The target was a response regulator from Ramlibacter, possibly one domain of it: MDTRVFVCEDADGIQFFIGDLLQTIGGLEVVGSASTEPDAKFWLLANQAEWEIAIVDLVLEQGSGLGVITAARETHPAGRVIVFSSYATPAIRSHCLSMGAEQVFAKTEATAFSAWLAAQVQGGGGG

The starting binder was a nanobody (VHH), numbered sequentially rather than by an antibody scheme: QVQLVESGGGLVQPGGSLRLSCVASGFTSNVLFMNWFRQAPGKEREFVAGVFVVINFTYYADSVKGRFTVSRDDAKNTVYLQMNSLKPEDTGVYYCKRQDWGSPSGLWGQGTQVTVSS

Co-folded model of the target and the binder:
């Protein structure tokens, strides 16, 4: 059974990047997506416990990814939230972690982001 | 400041091919991703294909998978969109969009017209 992934990104291309990346890794499936904070909050409320990993960008067309982290943690405490953002200063990383994000990756750290995702699936999770 | 110039558009018959280019003029910096979008008359702009430069990973809209290919020539600061098996539905103005790390927003080119008709 594939790990269920929710994606919150406002850039159309990045959602397709994540979708294609997850298919390449295997064992991960996008079960929902949103490009704004209000849409993400709506999806998270309607789909509690229907996802294992949420990938959240901090900069959204409307709203903030910080609010999405909070909503994900409140509606599904067992869910794992990771940040994939264009901005990942030490202060931003610390703040996201304090809000309940498990990992924070800058978009310049896409290799580490991809490796982390691969490690989460049964075929890649032997470590 | 970087400017993007698309070229390679034109009139082509269904089943034909075109190669679009997106050249960064001036100096270039660290690029996160380069995306191609298109806009048909009366429609909203839609994503076509792109490359996440840091890991050299290409990705595609479902409607173009298997027909379009993104490639790069870093020496020329150019990203290409090879469009094969063109359909009338591929008609539109094609734009490249570039996102650099550390930038608050992306940069758009001016667009190049692609027309697929018999």
């Amino acid at each position: 059974m594939d790990t269920r992934v929710f994606v919150c990104e406002d850039a159309d291309g990045i959602q397709f990047f994540i979708g294609d990346l997850l298919q390449t890794i295997g064992g991960l499936e996008v079960v929902g997506s949103a490009s704004t904070e209000p849409d993400a909050k709506f999806w998270l409320l309607a789909n509690q416990a229907e996802w294992e990993i949420a990938i959240v960008d901090l900069v959204l067309e409307q709203g903030s990814g910080l609010g999405v982290i909070t909503a994900a943690r409140e509606t599904h405490p067992a869910g794992r939230v990771i940040v994939f953002s264009s901005y990942a200063t030490p202060a931003i990383r610390s703040h996201c972690l304090s809000m309940g994000a498990e990992q924070v990756f800058a978009k310049t750290e896409a290799t580490a982001f991809s490796a982390w995702l691969a490690a989460q699936v049964q075929g890649g999770g032997g470590g | 400041q970087v400017q993007l110039v698309e070229s390679g558009g034109g009139l082509v018959q269904p089943g034909g091919s075109l190669r679009l280019s997106c050249v960064a003029s001036g100096f270039t910096s660290n690029v996160l991703f380069m995306n191609w979008f298109r806009q048909a008359p009366g429609k909203e702009r839609e994503f076509v294909a792109g490359v996440f430069v840091v890991i050299n990973f290409t990705y595609y809209a479902d409607s173009v998978k298997g027909r379009f290919t993104v490639s790069r020539d870093d020496a020329k600061n150019t990203v290409y969109l090879q469009m094969n098996s063109l359909k009338p539905e591929d008609t539109g103005v094609y734009y490249c969009k570039r996102q650099d790390w550390g930038s608050p927003s992306g940069l758009w080119g001016q667009g190049t017209q692609v027309t697929v008709s018999s």

The site combined a helical surface with neighbouring loops. From the binder's CDR2, F52, I55, F57 and Y59 surrounded target F17, while framework K65 formed a salt bridge with target D20. In CDR1, F33 rested on target I14 and L32 on target K107 and T108. CDR3 reached target Y87 and T108.

Every structure and binding outcome here came from computation, not measurement. Each candidate was compared with the baseline, the best design so far.

With K97L+Q99R, the binder ended up with far worse predicted binding. Neither CDR3 residue had held a steady contact with the target. The candidate could not be placed reliably, so contacts did not explain the loss.

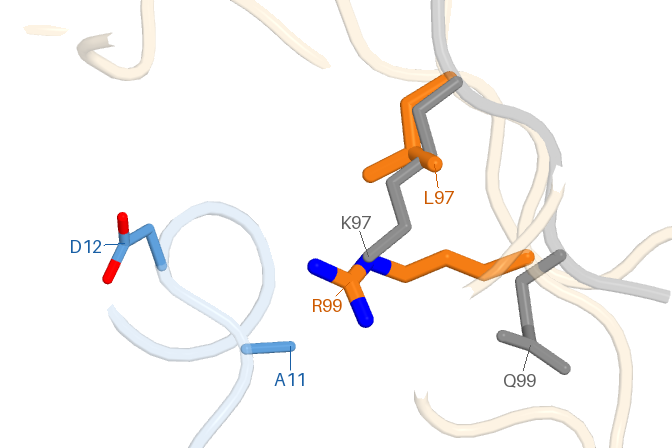
K97L+Q99R is overlaid on the baseline pose near target A11 and D12, with old side chains gray, new ones orange and target residues blue. The close-ups each come from a single predicted structure, whose polar contacts are dashed; the description keeps to bonds found in a majority of the models.

Against the baseline, N35D+F57L was predicted to make a much poorer binder. Binder N35 had grazed target G13, and F57 had covered target F17, D20, L21 and T24. No dependable complex emerged. Leucine may have covered too little of the helix, or aspartate may have suited an acidic target poorly.

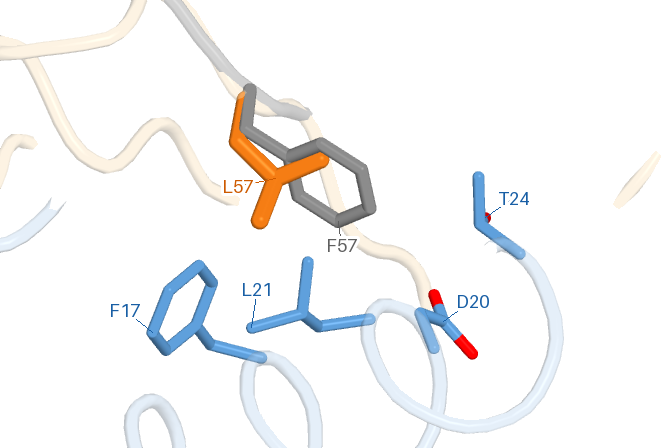
F57L is overlaid on the baseline pose beside target F17, D20, L21 and T24.

It seemed that F57Y+W101F left predicted affinity far lower. Both mutations were conservative, adding a hydroxyl beside the target helix and shrinking the CDR3 ring that lay on target T108. Without a trustworthy model of the complex, the cause stayed unclear.

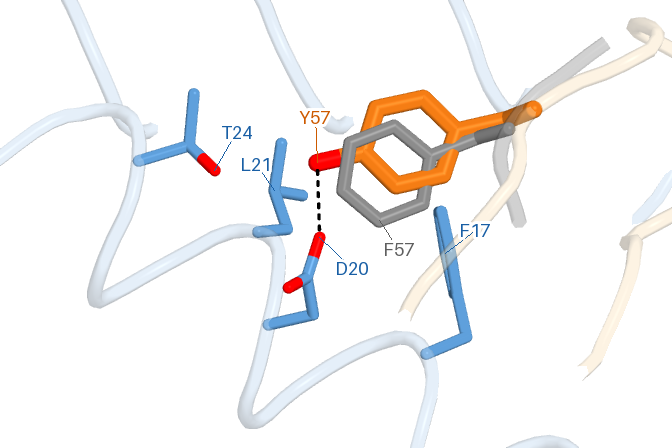
F57Y is shown with target F17, D20, L21 and T24.

As for F33Q+F52L+F57Y+Y59P, modelled binding ended up far worse. Binder F33 had touched target I14, F52 had nestled among target I14, F17, F84, K107 and A110, and Y59 had lain along the helix. The new arrangement was uncertain, but losing these rings plausibly removed much hydrophobic packing, and proline may have distorted the backbone.

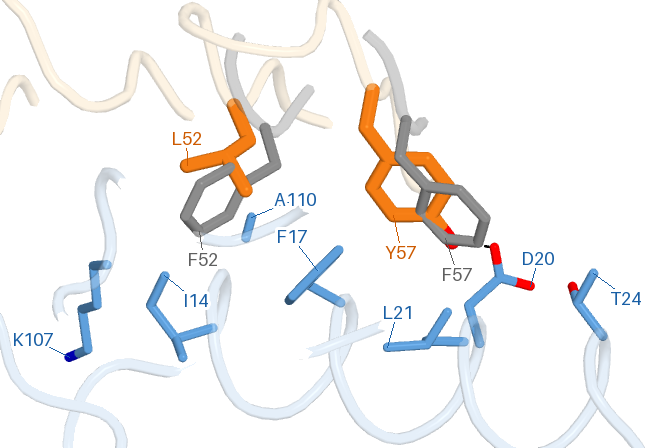
F52L and F57Y appear with target residues including I14, F17, D20 and K107.

L32G+I55W+F57W+S103G was predicted to leave the binder much poorer than the baseline. Glycine removed the binder side chain lying on target K107 and T108, and may have loosened CDR3 where its backbone had bonded to target Y87. The tryptophans may have crowded target F17, though no reliable structure showed this.

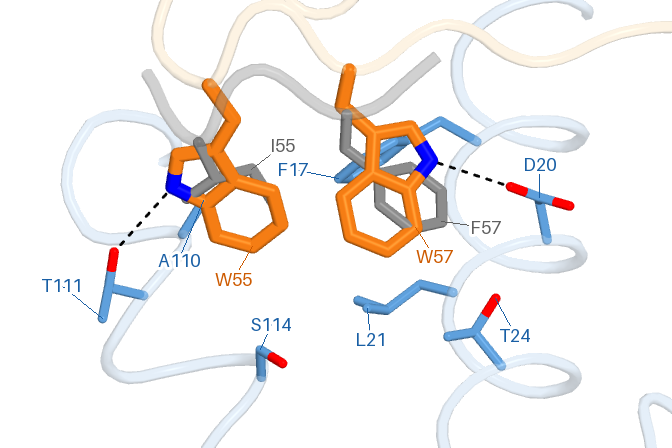
I55W and F57W appear with target residues including F17, L21, A110 and T111.

I55T+F57Q+W101Q+P104F appeared to leave computed affinity far lower. Polar side chains replaced the binder's hydrophobic contacts with target F17 and T108, and a bulky ring replaced the proline that had brushed target Y87. The complex was unresolved, and lost nonpolar packing was one possible cause.

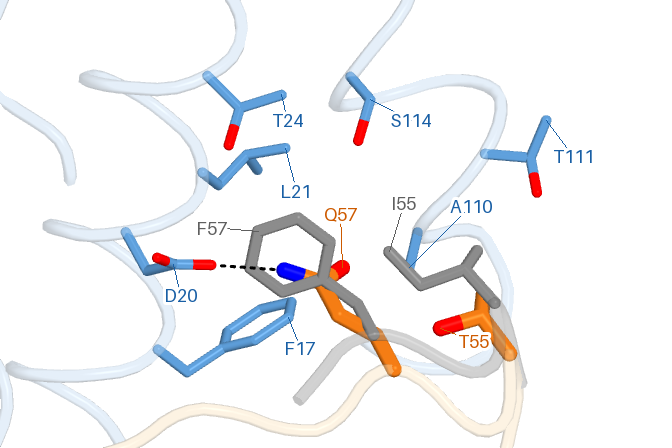
F57Q and I55T are drawn with target residues including F17, L21, T24 and A110.

With F52Y+V54I+F57Q+G102S, the binder ended up binding worse in the prediction. Binder Y52 gained a hydrogen bond to the backbone of target K107 but left target I14, and Q57 kept only target F17 from its former patch. Binder I54 still met target T108, and F33 gained target K107. However, S102 held no steady contact, I55 lost target T111, and S103 lost its bond to target Y87. The gains apparently did not repay the losses.

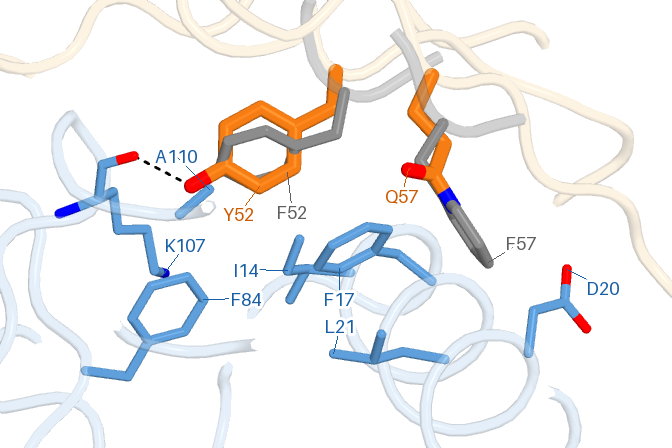
F52Y and F57Q are drawn with target residues including I14, F17, F84 and K107.

Against the baseline, S29F+F33L+F52Y+I55V was predicted to give a far poorer binder. Here binder Y52 bonded to the backbone of target K107 while keeping its packing, L33 stayed on target I14, and position 29 remained unengaged. The shorter V55 kept target A110 but lost F17 and T111. Binder L32 also lost target T108, and S103 its bond to target Y87. Thinner packing may have outweighed the added hydrogen bond.

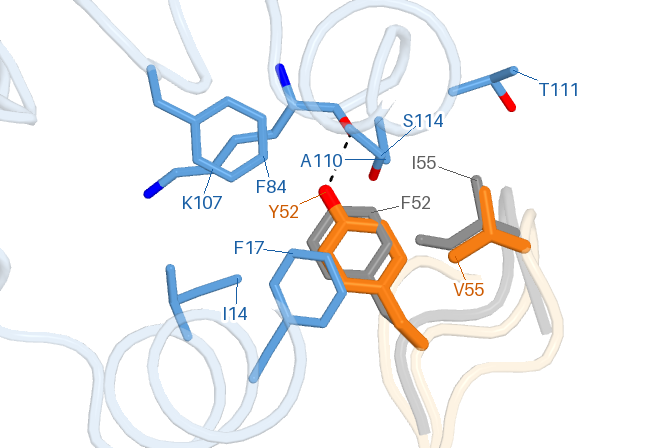
F52Y and I55V are shown with target residues including F17, K107, A110 and T111.

It seemed that N35H+F52Y+Y59R+G102P left expected affinity far lower. Binder Y59 had spread over target G13, F16, F17 and D20. Arginine could in principle pair with that aspartate, but might replace the aromatic packing poorly. With no credible placement, its effect could not be separated from those of the other mutations.

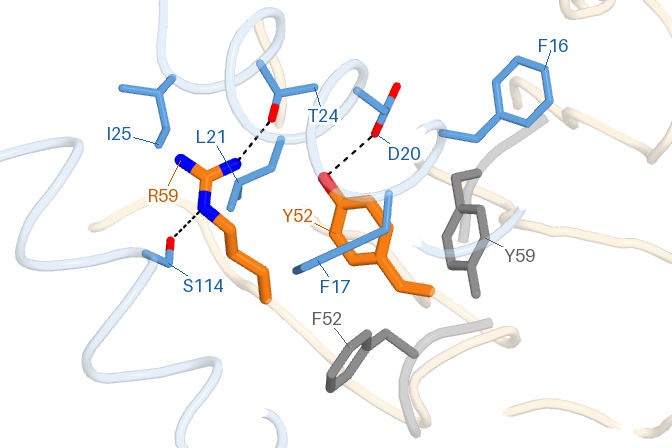
F52Y and Y59R appear with target residues including F16, F17 and D20.

As for F57Y+K97L+Q99R+W101F, predicted binding ended up far better, and this candidate became the baseline. Binder Y57 kept its ring against target F17, D20 and L21 while hydrogen bonding to D20 and T24, a good match for a partly greasy, partly polar patch. In CDR3, L97 settled against target D12, R99 formed a salt bridge with target D10, and F101 met target K107 as well as T108.

Elsewhere, binder F33 and N35 engaged target G13, and F37 reached target F16. Binder L32, F47 and F52 lost target T108, G13 and F84, respectively. Both K97L+Q99R and F57Y+W101F had been strongly disfavored separately, so the benefit depended on the combination, perhaps through a small shift in how the binder sat.

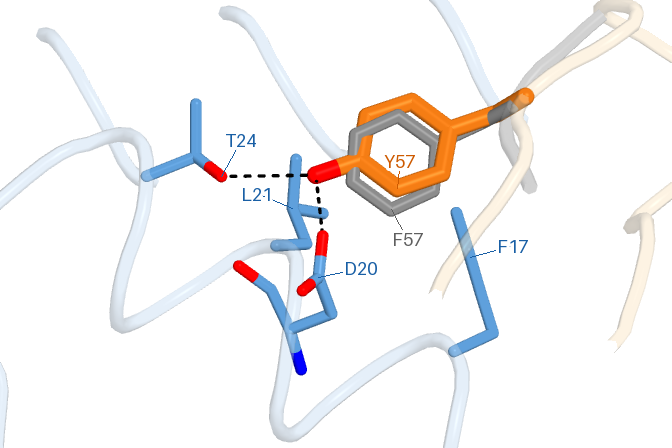
F57Y is shown beside target F17, D20, L21 and T24.

Against the new baseline, F52Y+F101H was predicted to make a much poorer binder. Binder F52 had rested on target I14, F17 and A110, and F101 on target K107 and T108. No convincing complex resulted, perhaps because the more polar rings were costlier to bury.

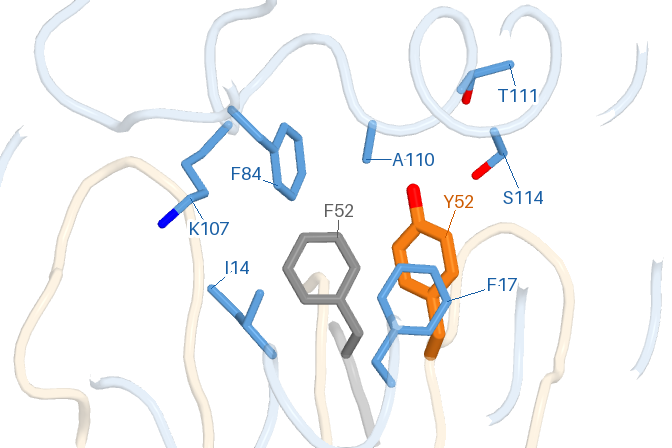
F52Y is drawn with target residues including I14, F17, F84 and A110.

N30D+F33I appeared to leave predicted affinity higher, and both mutations were carried into the baseline. Binder position 30 had no steady contact before or after, and I33 touched target G13 and I14 as phenylalanine had. The differences lay elsewhere: binder F52 regained target F84 and K107, and R99 added a salt bridge to target D57, although K65 lost its bridge to target D20. The smaller isoleucine may have allowed closer seating, but neither mutation was tried alone.

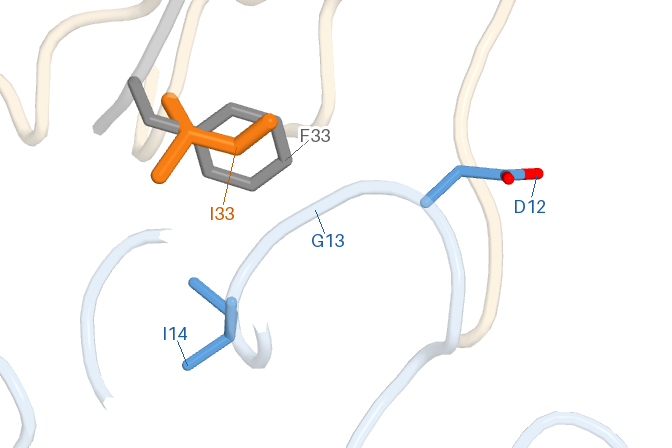
F33I is shown with target D12, G13 and I14.

With L32I+I33L+N35T+I55T, modelled binding ended up far worse. Binder L32 and I33 had both touched target I14, N35 had bonded to the backbone of target D12, and I55 had lain on target F17 and A110. The new contacts could not be established. Altered branching in CDR1 or added polarity in CDR2 may have spoiled the fit.

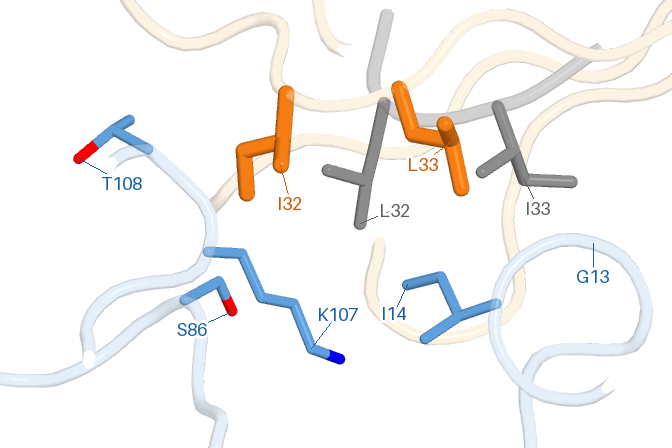
L32I and I33L appear with target residues including G13, I14 and K107.

Relative to the baseline, I33T+F101I was predicted to give a far poorer binder. Binder T33 only skimmed target I14, and I101 kept target T108 but lost S86 and K107. Binder L32 and F52 also came off target I14, and N35 lost its backbone partner. Renewed contacts from binder I55 to target T111 and from K65 to target D20 did not compensate, suggesting that the lost packing mattered more.

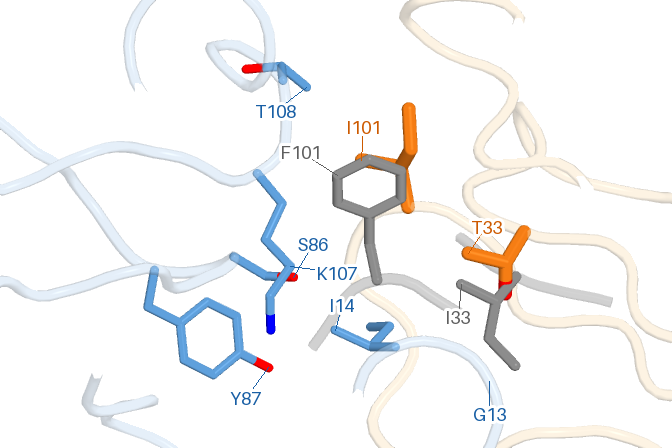
F101I and I33T are drawn with target residues including I14, S86, K107 and T108.

It seemed that I55L+Y57M+Y59R+L97I left computed affinity far lower. The binder gave up the tyrosine rings beside target F17, along with the hydroxyl suited to target D20 and T24, and changed its branching against target A110 and D12. Losing the tyrosines was a plausible cause, although the complex was too uncertain to confirm it.

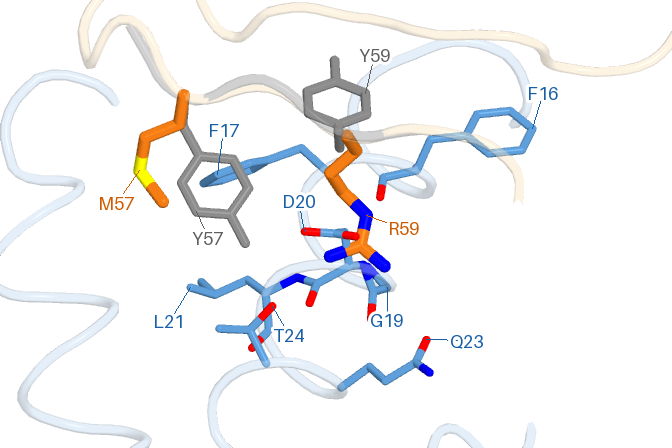
Y59R and Y57M are overlaid on the baseline pose near target residues including F16, F17, D20 and T24.

As for Y59K+G102N, the binder ended up with far worse predicted binding. Binder Y59 had covered target F16, F17 and D20, and the backbone of G102 had bonded to target S86. No firm placement was found. Lysine may have been a poor substitute for the ring, or asparagine may have hindered a loop shape that glycine allowed.

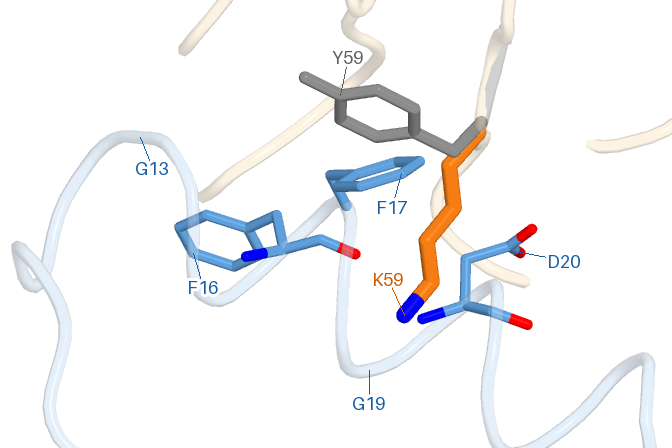
Y59K is overlaid on the baseline pose near target residues including F16, F17 and D20.

The best design carried N30D+F33I+F57Y+K97L+Q99R+W101F, had a confidently modelled interface, and was predicted to bind far better than the start: QVQLVESGGGLVQPGGSLRLSCVASGFTSDVLIMNWFRQAPGKEREFVAGVFVVINYTYYADSVKGRFTVSRDDAKNTVYLQMNSLKPEDTGVYYCLRRDFGSPSGLWGQGTQVTVSS

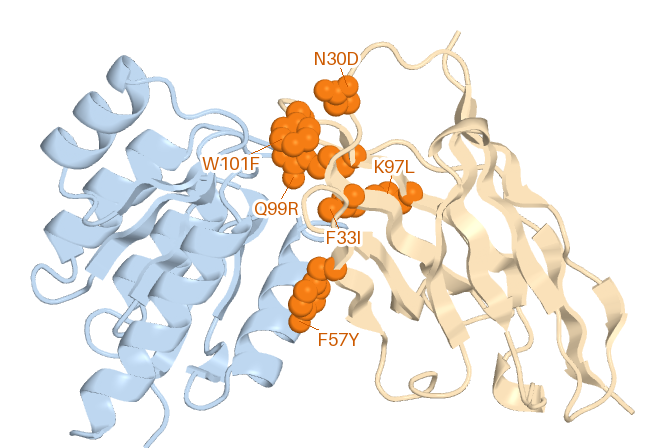
The final complex is shown with the target pale blue, the binder pale orange and the mutated side chains as orange spheres.

Overall, the predictions favored hydrophobic cover for target I14, F16 and F17, supplied by aliphatic L32, I33 and I55 and aromatic F37, F47, F52 and Y59 on the binder. At binder position 57 they favored tyrosine, which both packed on the helix and bonded to target D20 and T24. Together with it, they favored a CDR3 with L97 against target D12, a positive R99 toward target D10 and D57, an aromatic F101 over target S86, K107 and T108, and G102 bonding through its backbone.

They disfavored candidates that put polar side chains at binder positions 33, 55 or 101, removed the ring at 57 or 59, or replaced F52, even with tyrosine. Those mutations always came with others, so the preferences applied to combinations, and pairs that were disfavored apart could still be favored together.